Target, an aminopeptidase from Gammaproteobacteria (possibly just one domain): MLKKDKVKVIDEELNDEKISRFLTLKPYGDESEDFHILTRAYRGLPIPYFERFLEMFLAEKRDINAKNAKGISFMASIEGNVRFPEFVEILKQNGAQ

Starting antibody Fv: VH: QVQLVQSGAEVKKPGASVKVSCKASGYTINKYWLSWVRQAPGQGLEWMGVIGQDYLTEYAQKLQGRVTMTTDTSTSTAYMELRSLRSDDTAVYYCAREEFFGTGVWGQGTTVTVSS VL: DIQMTQSPSSLSASVGDRVTITCRASEDVIDFLSWYQQKPGKAPKLLIYAASKLQTGVPSRFSGSGSGTDFTLTISSLQPEDFATYYCQQNFDPTTFGQGTKLEIK

The site is largely helical. It mixes basic target residues (Lys18, Arg21, Arg40, Arg43, Arg83) with hydrophobic ones (Phe22, Leu25, Phe35, Pro46, Ile78). Antibody residues are marked HC for heavy chain or LC for light chain and are numbered sequentially along each chain; unmarked residues belong to the target.

All structures and outcomes here are computed, not measured. Each candidate is compared with the parent, the best design up to that point.

Is HC Tyr55Glu/Glu58Thr with LC Pro94Leu predicted to improve binding, or to be a liability?

Prediction: It's a major liability. In the parent, HC Glu58 in CDR-H2 forms a salt bridge with Arg40, while HC Tyr55 grazes Asn68 and LC Pro94 grazes Arg40 and Arg43. Threonine cannot supply that salt bridge, but the candidate has no reliable pose, and no swap can be singled out.

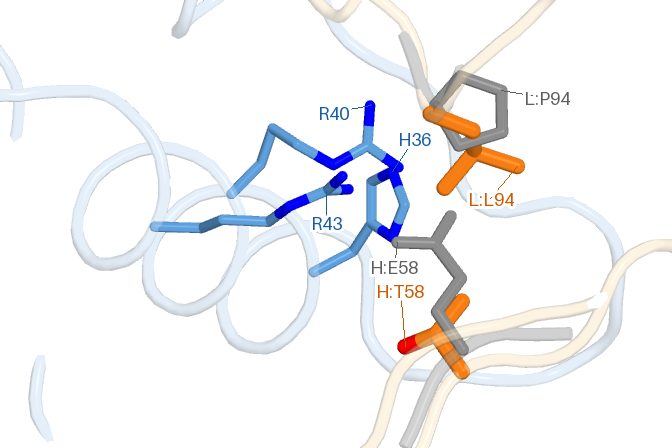
LC Pro94Leu and HC Glu58Thr, laid onto the parent's pose near His36, Arg40 and Arg43, with old side chains gray, new ones orange and target residues blue. Throughout, dashed lines are the polar contacts of just the one model drawn; some don't hold up in repeat predictions, and the text doesn't count them.

Does LC Asp93Lys strengthen or weaken the modelled complex?

Prediction: Weakens it greatly. LC Asp93 in CDR-L3 rests against Leu25, whereas the lysine candidate cannot be placed with confidence. A positive charge this near Arg40 is plausibly repelled.

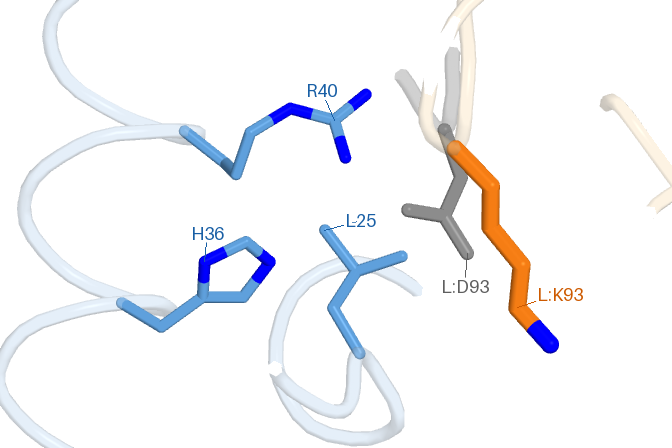
LC Asp93Lys with Leu25, His36 and Arg40.

What is the net effect on predicted binding when the parent takes HC Gln53Asn?

Prediction: A net gain. In CDR-H2, glutamine touches Ile78 and hydrogen-bonds to its backbone; asparagine bonds to the backbone of Ser77 instead. HC Trp33 also reaches Thr39, and HC Phe100 reaches Arg83, suggesting that the shorter amide lets the heavy chain settle closer. This becomes the parent.

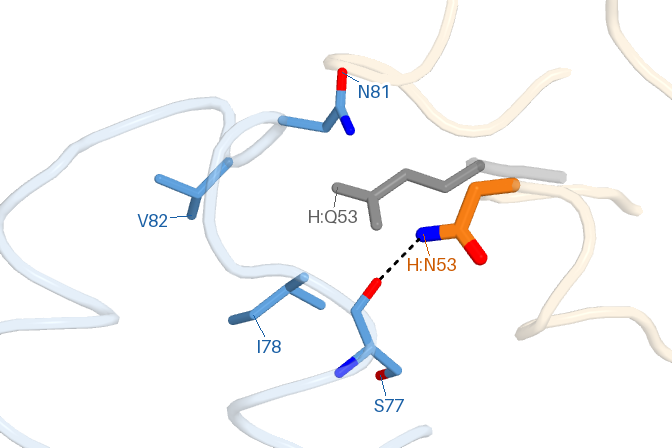
HC Gln53Asn with Ser77, Ile78, Asn81 and Val82.

Can LC Phe32Tyr be expected to out-bind the parent?

Prediction: Yes, it can. This CDR-L1 ring gives up Leu14 but stays against Phe22 and Gly44, and the new hydroxyl hydrogen-bonds to the Gly44 backbone. Adding a polar anchor while keeping the ring probably explains the gain. The swap is carried forward.

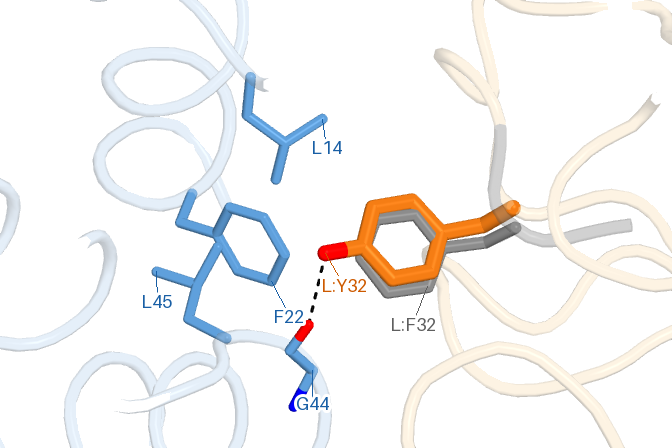
LC Phe32Tyr with Leu14, Phe22, Gly44 and Leu45.

Does HC Lys31Arg improve predicted binding, or is it a liability?

Prediction: Neither; it's about neutral. Lysine in CDR-H1 lies against Asn81 and Arg83, and arginine keeps only Arg83. Either long, basic side chain seems to serve, and the parent keeps lysine.

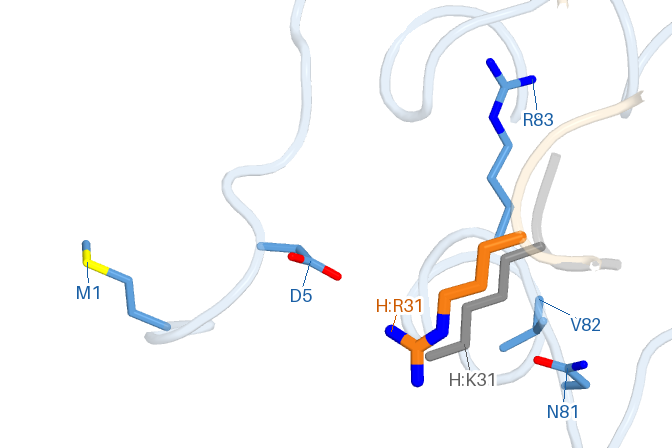
HC Lys31Arg with Asn81, Val82 and Arg83.

Does HC Trp33Asp/Leu56Asp with LC Pro94Tyr strengthen or weaken the modelled complex?

Prediction: Weakens it greatly. HC Trp33 in CDR-H1 covers Thr39, Tyr42 and Arg43, and HC Leu56 in CDR-H2 meets Phe35, Phe74 and Ser77. The candidate docks differently, with both aspartates near the target's N-terminus. LC Tyr94 still touches Arg43, but its backbone bond moves from there to Asp5. Small, charged side chains probably cannot replace the nonpolar packing, though the swaps are not separated.

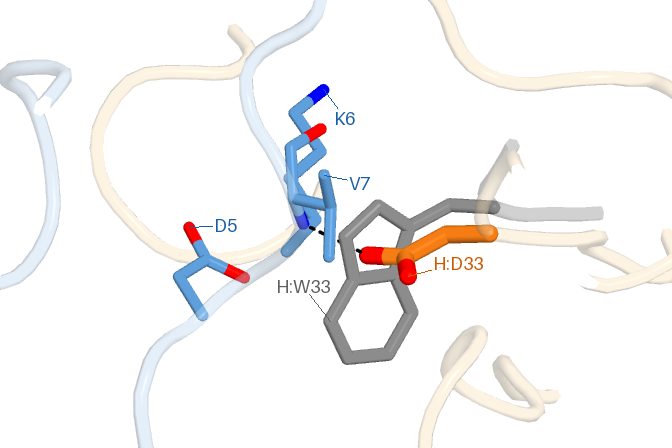
HC Trp33Asp with Asp5, Lys6 and Val7, the parent laid onto the new pose.

What is the net effect on predicted binding of HC Thr28Asp/Tyr55Arg with LC Asp28His?

Prediction: A large net loss. HC Arg55 keeps tyrosine's contacts with Ile72 and Ser77 and bonds to the Ala76 backbone, but lets go of Asn68 and Lys70. LC His28 in CDR-L1 loses the salt bridge to Arg21, and HC Asp28 loses threonine's light touch on Asn81. Any of these could contribute.

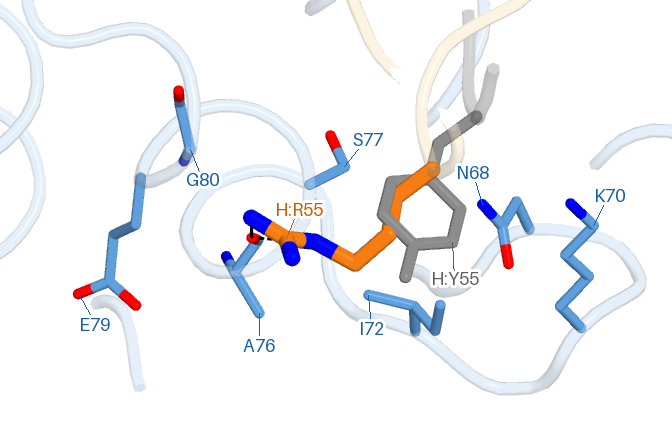
HC Tyr55Arg with Asn68, Lys70, Ile72, Ala76 and Ser77.

Can HC Ile29Met/Val50Gly/Glu99Val be expected to out-bind the parent?

Prediction: No, it falls far short. The pose changes: the backbone bond from HC Ile29 to Asn81 goes, as does the faint contact of HC Val50 with Arg43. HC Val99 meets Asp11, where glutamate had no steady partner. Such modest contacts hardly explain the loss; the original residues may support the loops' shapes.

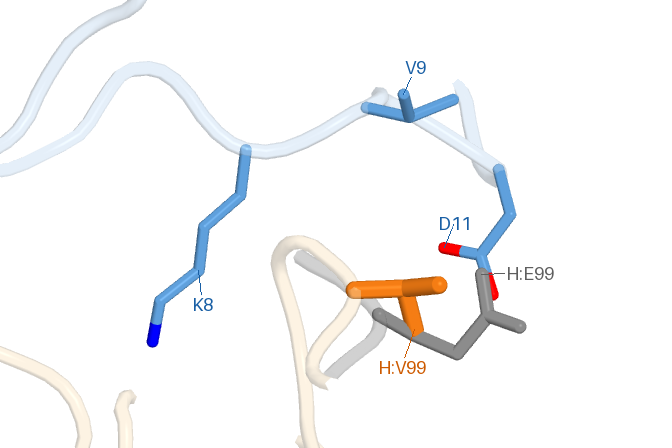
HC Glu99Val with Lys8, Val9 and Asp11, the parent laid onto the new pose.

Does LC Asn91Ala improve predicted binding, or is it a liability?

Prediction: Neither; it's roughly neutral. Asparagine in CDR-L3 only brushes Arg43, and alanine brushes Arg40 and Arg43. The amide appears to add little, and the parent stands.

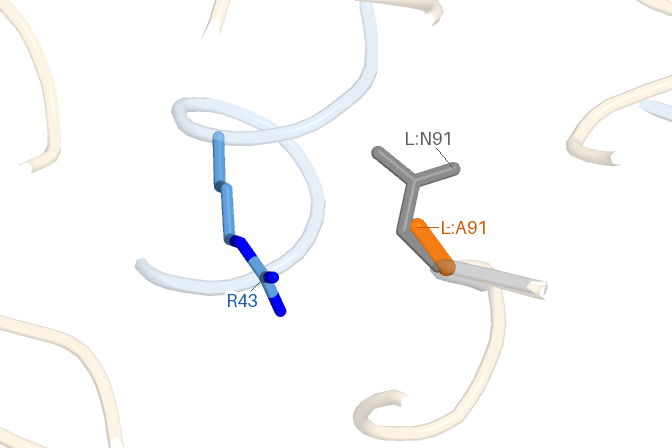
LC Asn91Ala with Arg43.

Does HC Asn53Thr/Phe100Asp with LC Tyr32Phe strengthen or weaken the modelled complex?

Prediction: Weakens it greatly. HC Phe100 in CDR-H3 nestles among Arg43, Gly44, Leu45, Pro46, Arg83, Phe84 and Phe87. In a shifted pose, aspartate pairs with Arg83 but abandons most of that pocket and approaches the like-charged Asp5. HC Thr53 keeps the Ser77 bond, while LC Phe32 loses the Gly44 bond. The emptied pocket likely adds to the cost of removing that hydroxyl.

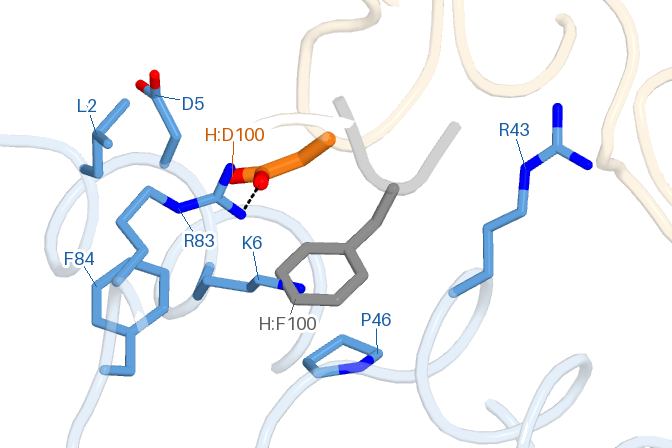
HC Phe100Asp with Asp5, Arg43, Pro46, Arg83 and Phe84.

What is the net effect on predicted binding of HC Asn30Lys/Tyr55Arg with LC Pro94Val?

Prediction: A large net loss. HC Lys30 touches Asn81 as asparagine does, but HC Arg55 again trades Asn68 and Lys70 for Ala76. LC Val94 in CDR-L3 lacks proline's backbone bond to Arg43. Proline's rigidity may position that loop, although its share of the loss is unknown.

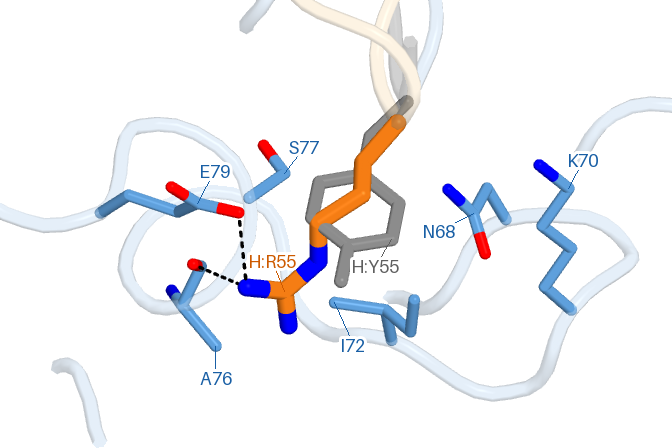
HC Tyr55Arg with Asn68, Lys70, Ile72, Ala76 and Ser77.

Can HC Leu56His be expected to out-bind the parent?

Prediction: No, it falls far short. Histidine leaves Phe35, Phe74 and Ser77 for Leu2, the pose shifts, and HC Trp33 loses Thr39. This lone swap suggests that the phenylalanine patch needs a nonpolar partner, which also fits the earlier aspartate here.

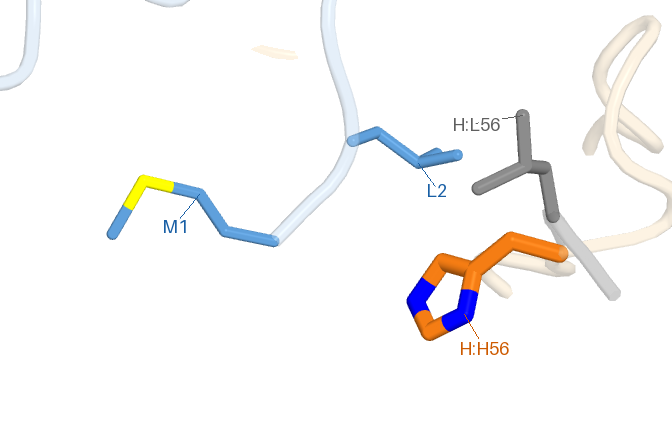
HC Leu56His with Met1 and Leu2, the parent laid onto the new pose.

Does HC Asp54Glu with LC Asp28Gly/Asp31Leu improve predicted binding, or is it a liability?

Prediction: It improves binding. In CDR-L1, LC Gly28 keeps the backbone bond to Arg21 without the salt bridge. LC Leu31 gives up a salt bridge to Lys18, but also removes a negative charge beside Glu12 and rests on Glu13. HC Glu54 preserves the backbone bond to Lys70, and HC Phe101 and LC Lys53 gain Ile10. Less repulsion and new packing may outweigh the lost ion pairs, though no swap is isolated. All three enter the parent.

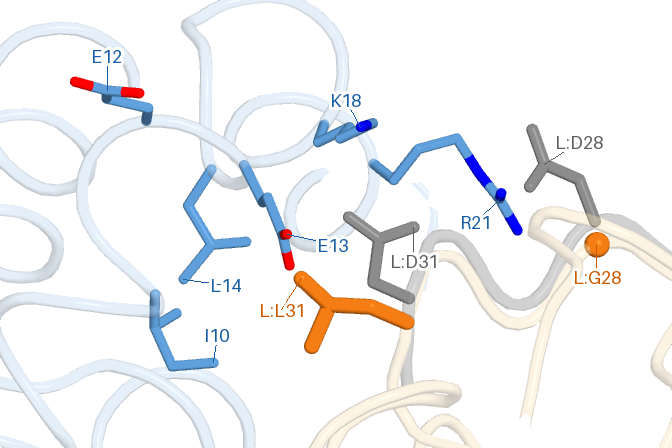
LC Asp28Gly/Asp31Leu with Glu12, Glu13, Lys18 and Arg21.

Does LC Phe92Ser strengthen or weaken the modelled complex?

Prediction: Weakens it. The CDR-L3 phenylalanine lies across Arg21, Phe22 and Leu25. Serine keeps the backbone bond to Arg40 but is too small to cover that surface, so lost packing is the likely cause. The parent is retained.

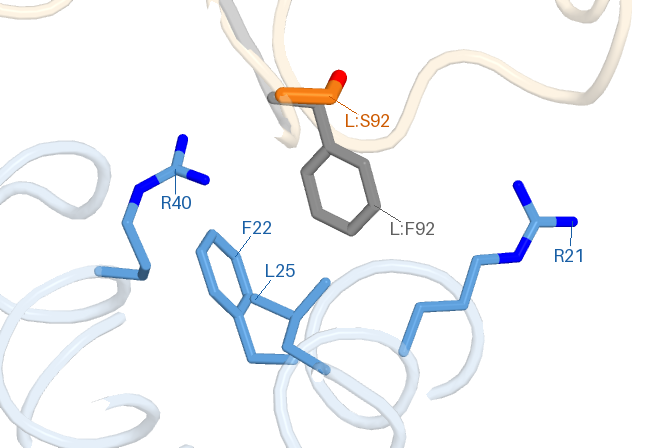
LC Phe92Ser with Arg21, Phe22, Leu25 and Arg40.

What is the net effect on predicted binding of HC Glu99Ser?

Prediction: Essentially none. In this parent, the CDR-H3 glutamate forms a salt bridge with Arg83. Serine scarcely reaches that arginine, but HC Phe100 regains contact with it, perhaps compensating. Glutamate stays.

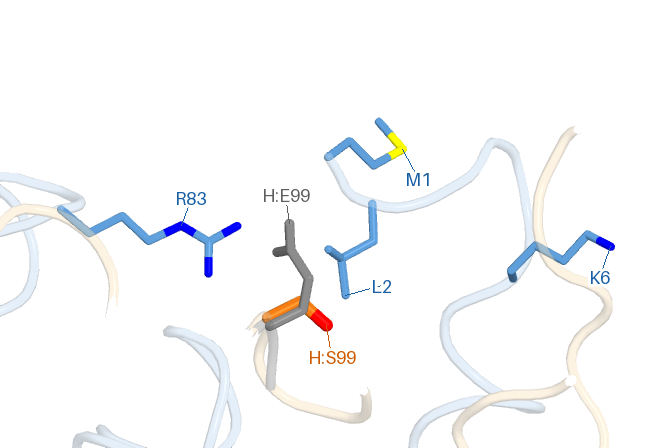
HC Glu99Ser with Met1, Leu2, Lys6 and Arg83.

Can HC Tyr55Arg/Gly104Arg with LC Asp93Trp be expected to out-bind the parent?

Prediction: No, it falls short. LC Trp93 spreads over Leu25, Tyr28 and His36 but forfeits aspartate's salt bridge with Arg40. HC Arg55 keeps tyrosine's contacts and adds a bond to the Ser77 backbone, while HC Arg104, like glycine, has no steady partner. Backbone bonds to Lys70 and Arg43 disappear nearby. Extra positive charge may suit this basic site poorly, but the swaps are confounded.

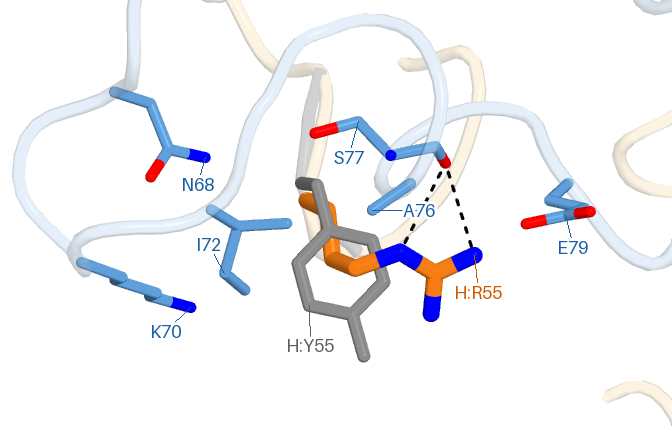
HC Tyr55Arg with Asn68, Lys70, Ile72 and Ser77.

Does HC Glu54Asp with LC Leu31Asp/Tyr32Phe improve predicted binding, or is it a liability?

Prediction: It's a liability. These swaps restore starting residues. LC Asp31 recovers the Lys18 salt bridge but sits near the like-charged Glu13, LC Phe32 loses the Gly44 bond, and HC Asp54 loses the Lys70 bond. The result agrees with tyrosine's earlier gain, without showing what the other two contribute.

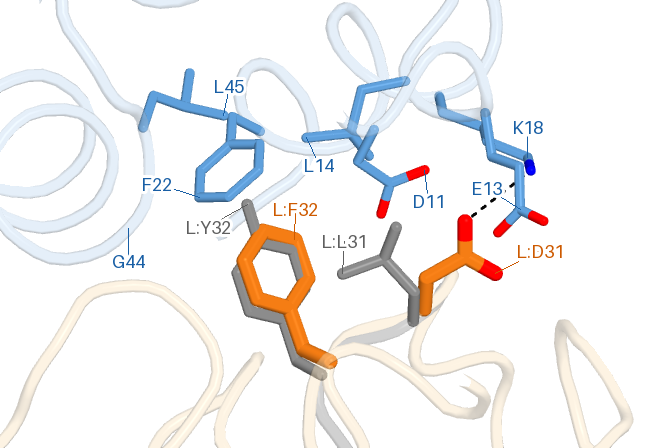
LC Leu31Asp/Tyr32Phe with Glu13, Lys18, Phe22 and Gly44.

Does LC Ile30Leu strengthen or weaken the modelled complex?

Prediction: Does neither to any clear degree. Both isomers sit in CDR-L1 against Lys18 and Arg21, so the branching seems to matter little. Isoleucine stays.

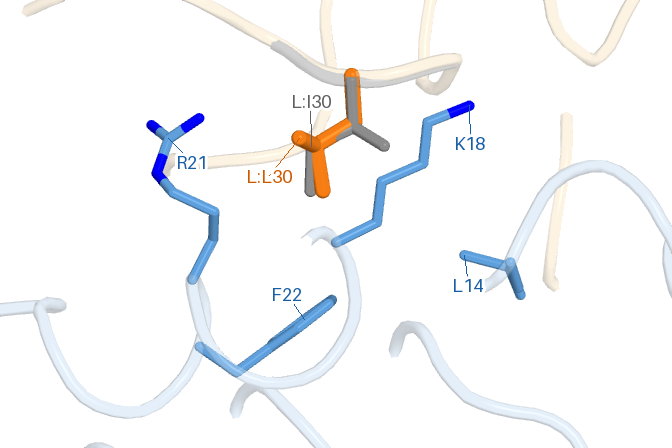
LC Ile30Leu with Leu14, Lys18, Arg21 and Phe22.

The best design overall carries HC Gln53Asn/Asp54Glu and LC Asp28Gly/Asp31Leu/Phe32Tyr. It has a confidently modelled interface and is predicted to bind far better than the starting antibody.

Final sequence: VH: QVQLVQSGAEVKKPGASVKVSCKASGYTINKYWLSWVRQAPGQGLEWMGVIGNEYLTEYAQKLQGRVTMTTDTSTSTAYMELRSLRSDDTAVYYCAREEFFGTGVWGQGTTVTVSS VL: DIQMTQSPSSLSASVGDRVTITCRASEGVILYLSWYQQKPGKAPKLLIYAASKLQTGVPSRFSGSGSGTDFTLTISSLQPEDFATYYCQQNFDPTTFGQGTKLEIK

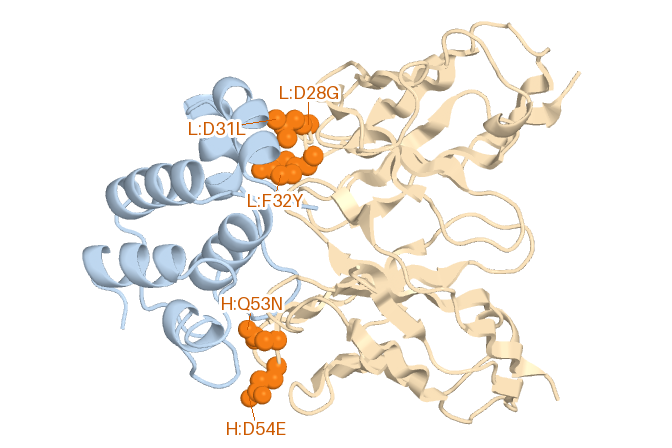
The whole final complex, with the target pale blue, the antibody pale orange and the side chains that differ from the start as orange spheres.

What does this target want from a binder?

The predictions favor nonpolar packing secured by hydrogen bonds to the target's backbone. Single swaps support leucine at HC 56 against Phe35 and Phe74, phenylalanine at LC 92 against Phe22 and Leu25, asparagine at HC 53 for Ser77, and tyrosine at LC 32 for Gly44. Combined swaps suggest, less firmly, keeping the rings of HC Trp33, Tyr55 and Phe100, along with LC Pro94.

Charge is favored selectively. Acidic side chains at LC 93 and HC 58 face Arg40, and HC Glu98, never varied, pairs with Arg43. Beside Glu12 and Glu13, leucine at LC 31 may suit better than an acid. HC 31, HC 99, LC 30 and LC 91 tolerate the single swaps tried.

The predictions argue against lysine at LC 93, polar replacements for the main hydrophobic contacts and, tentatively, arginine at HC 55. A salt bridge alone is a poor guide, since the best design gives up those to Lys18 and Arg21 and still comes out ahead in predicted binding.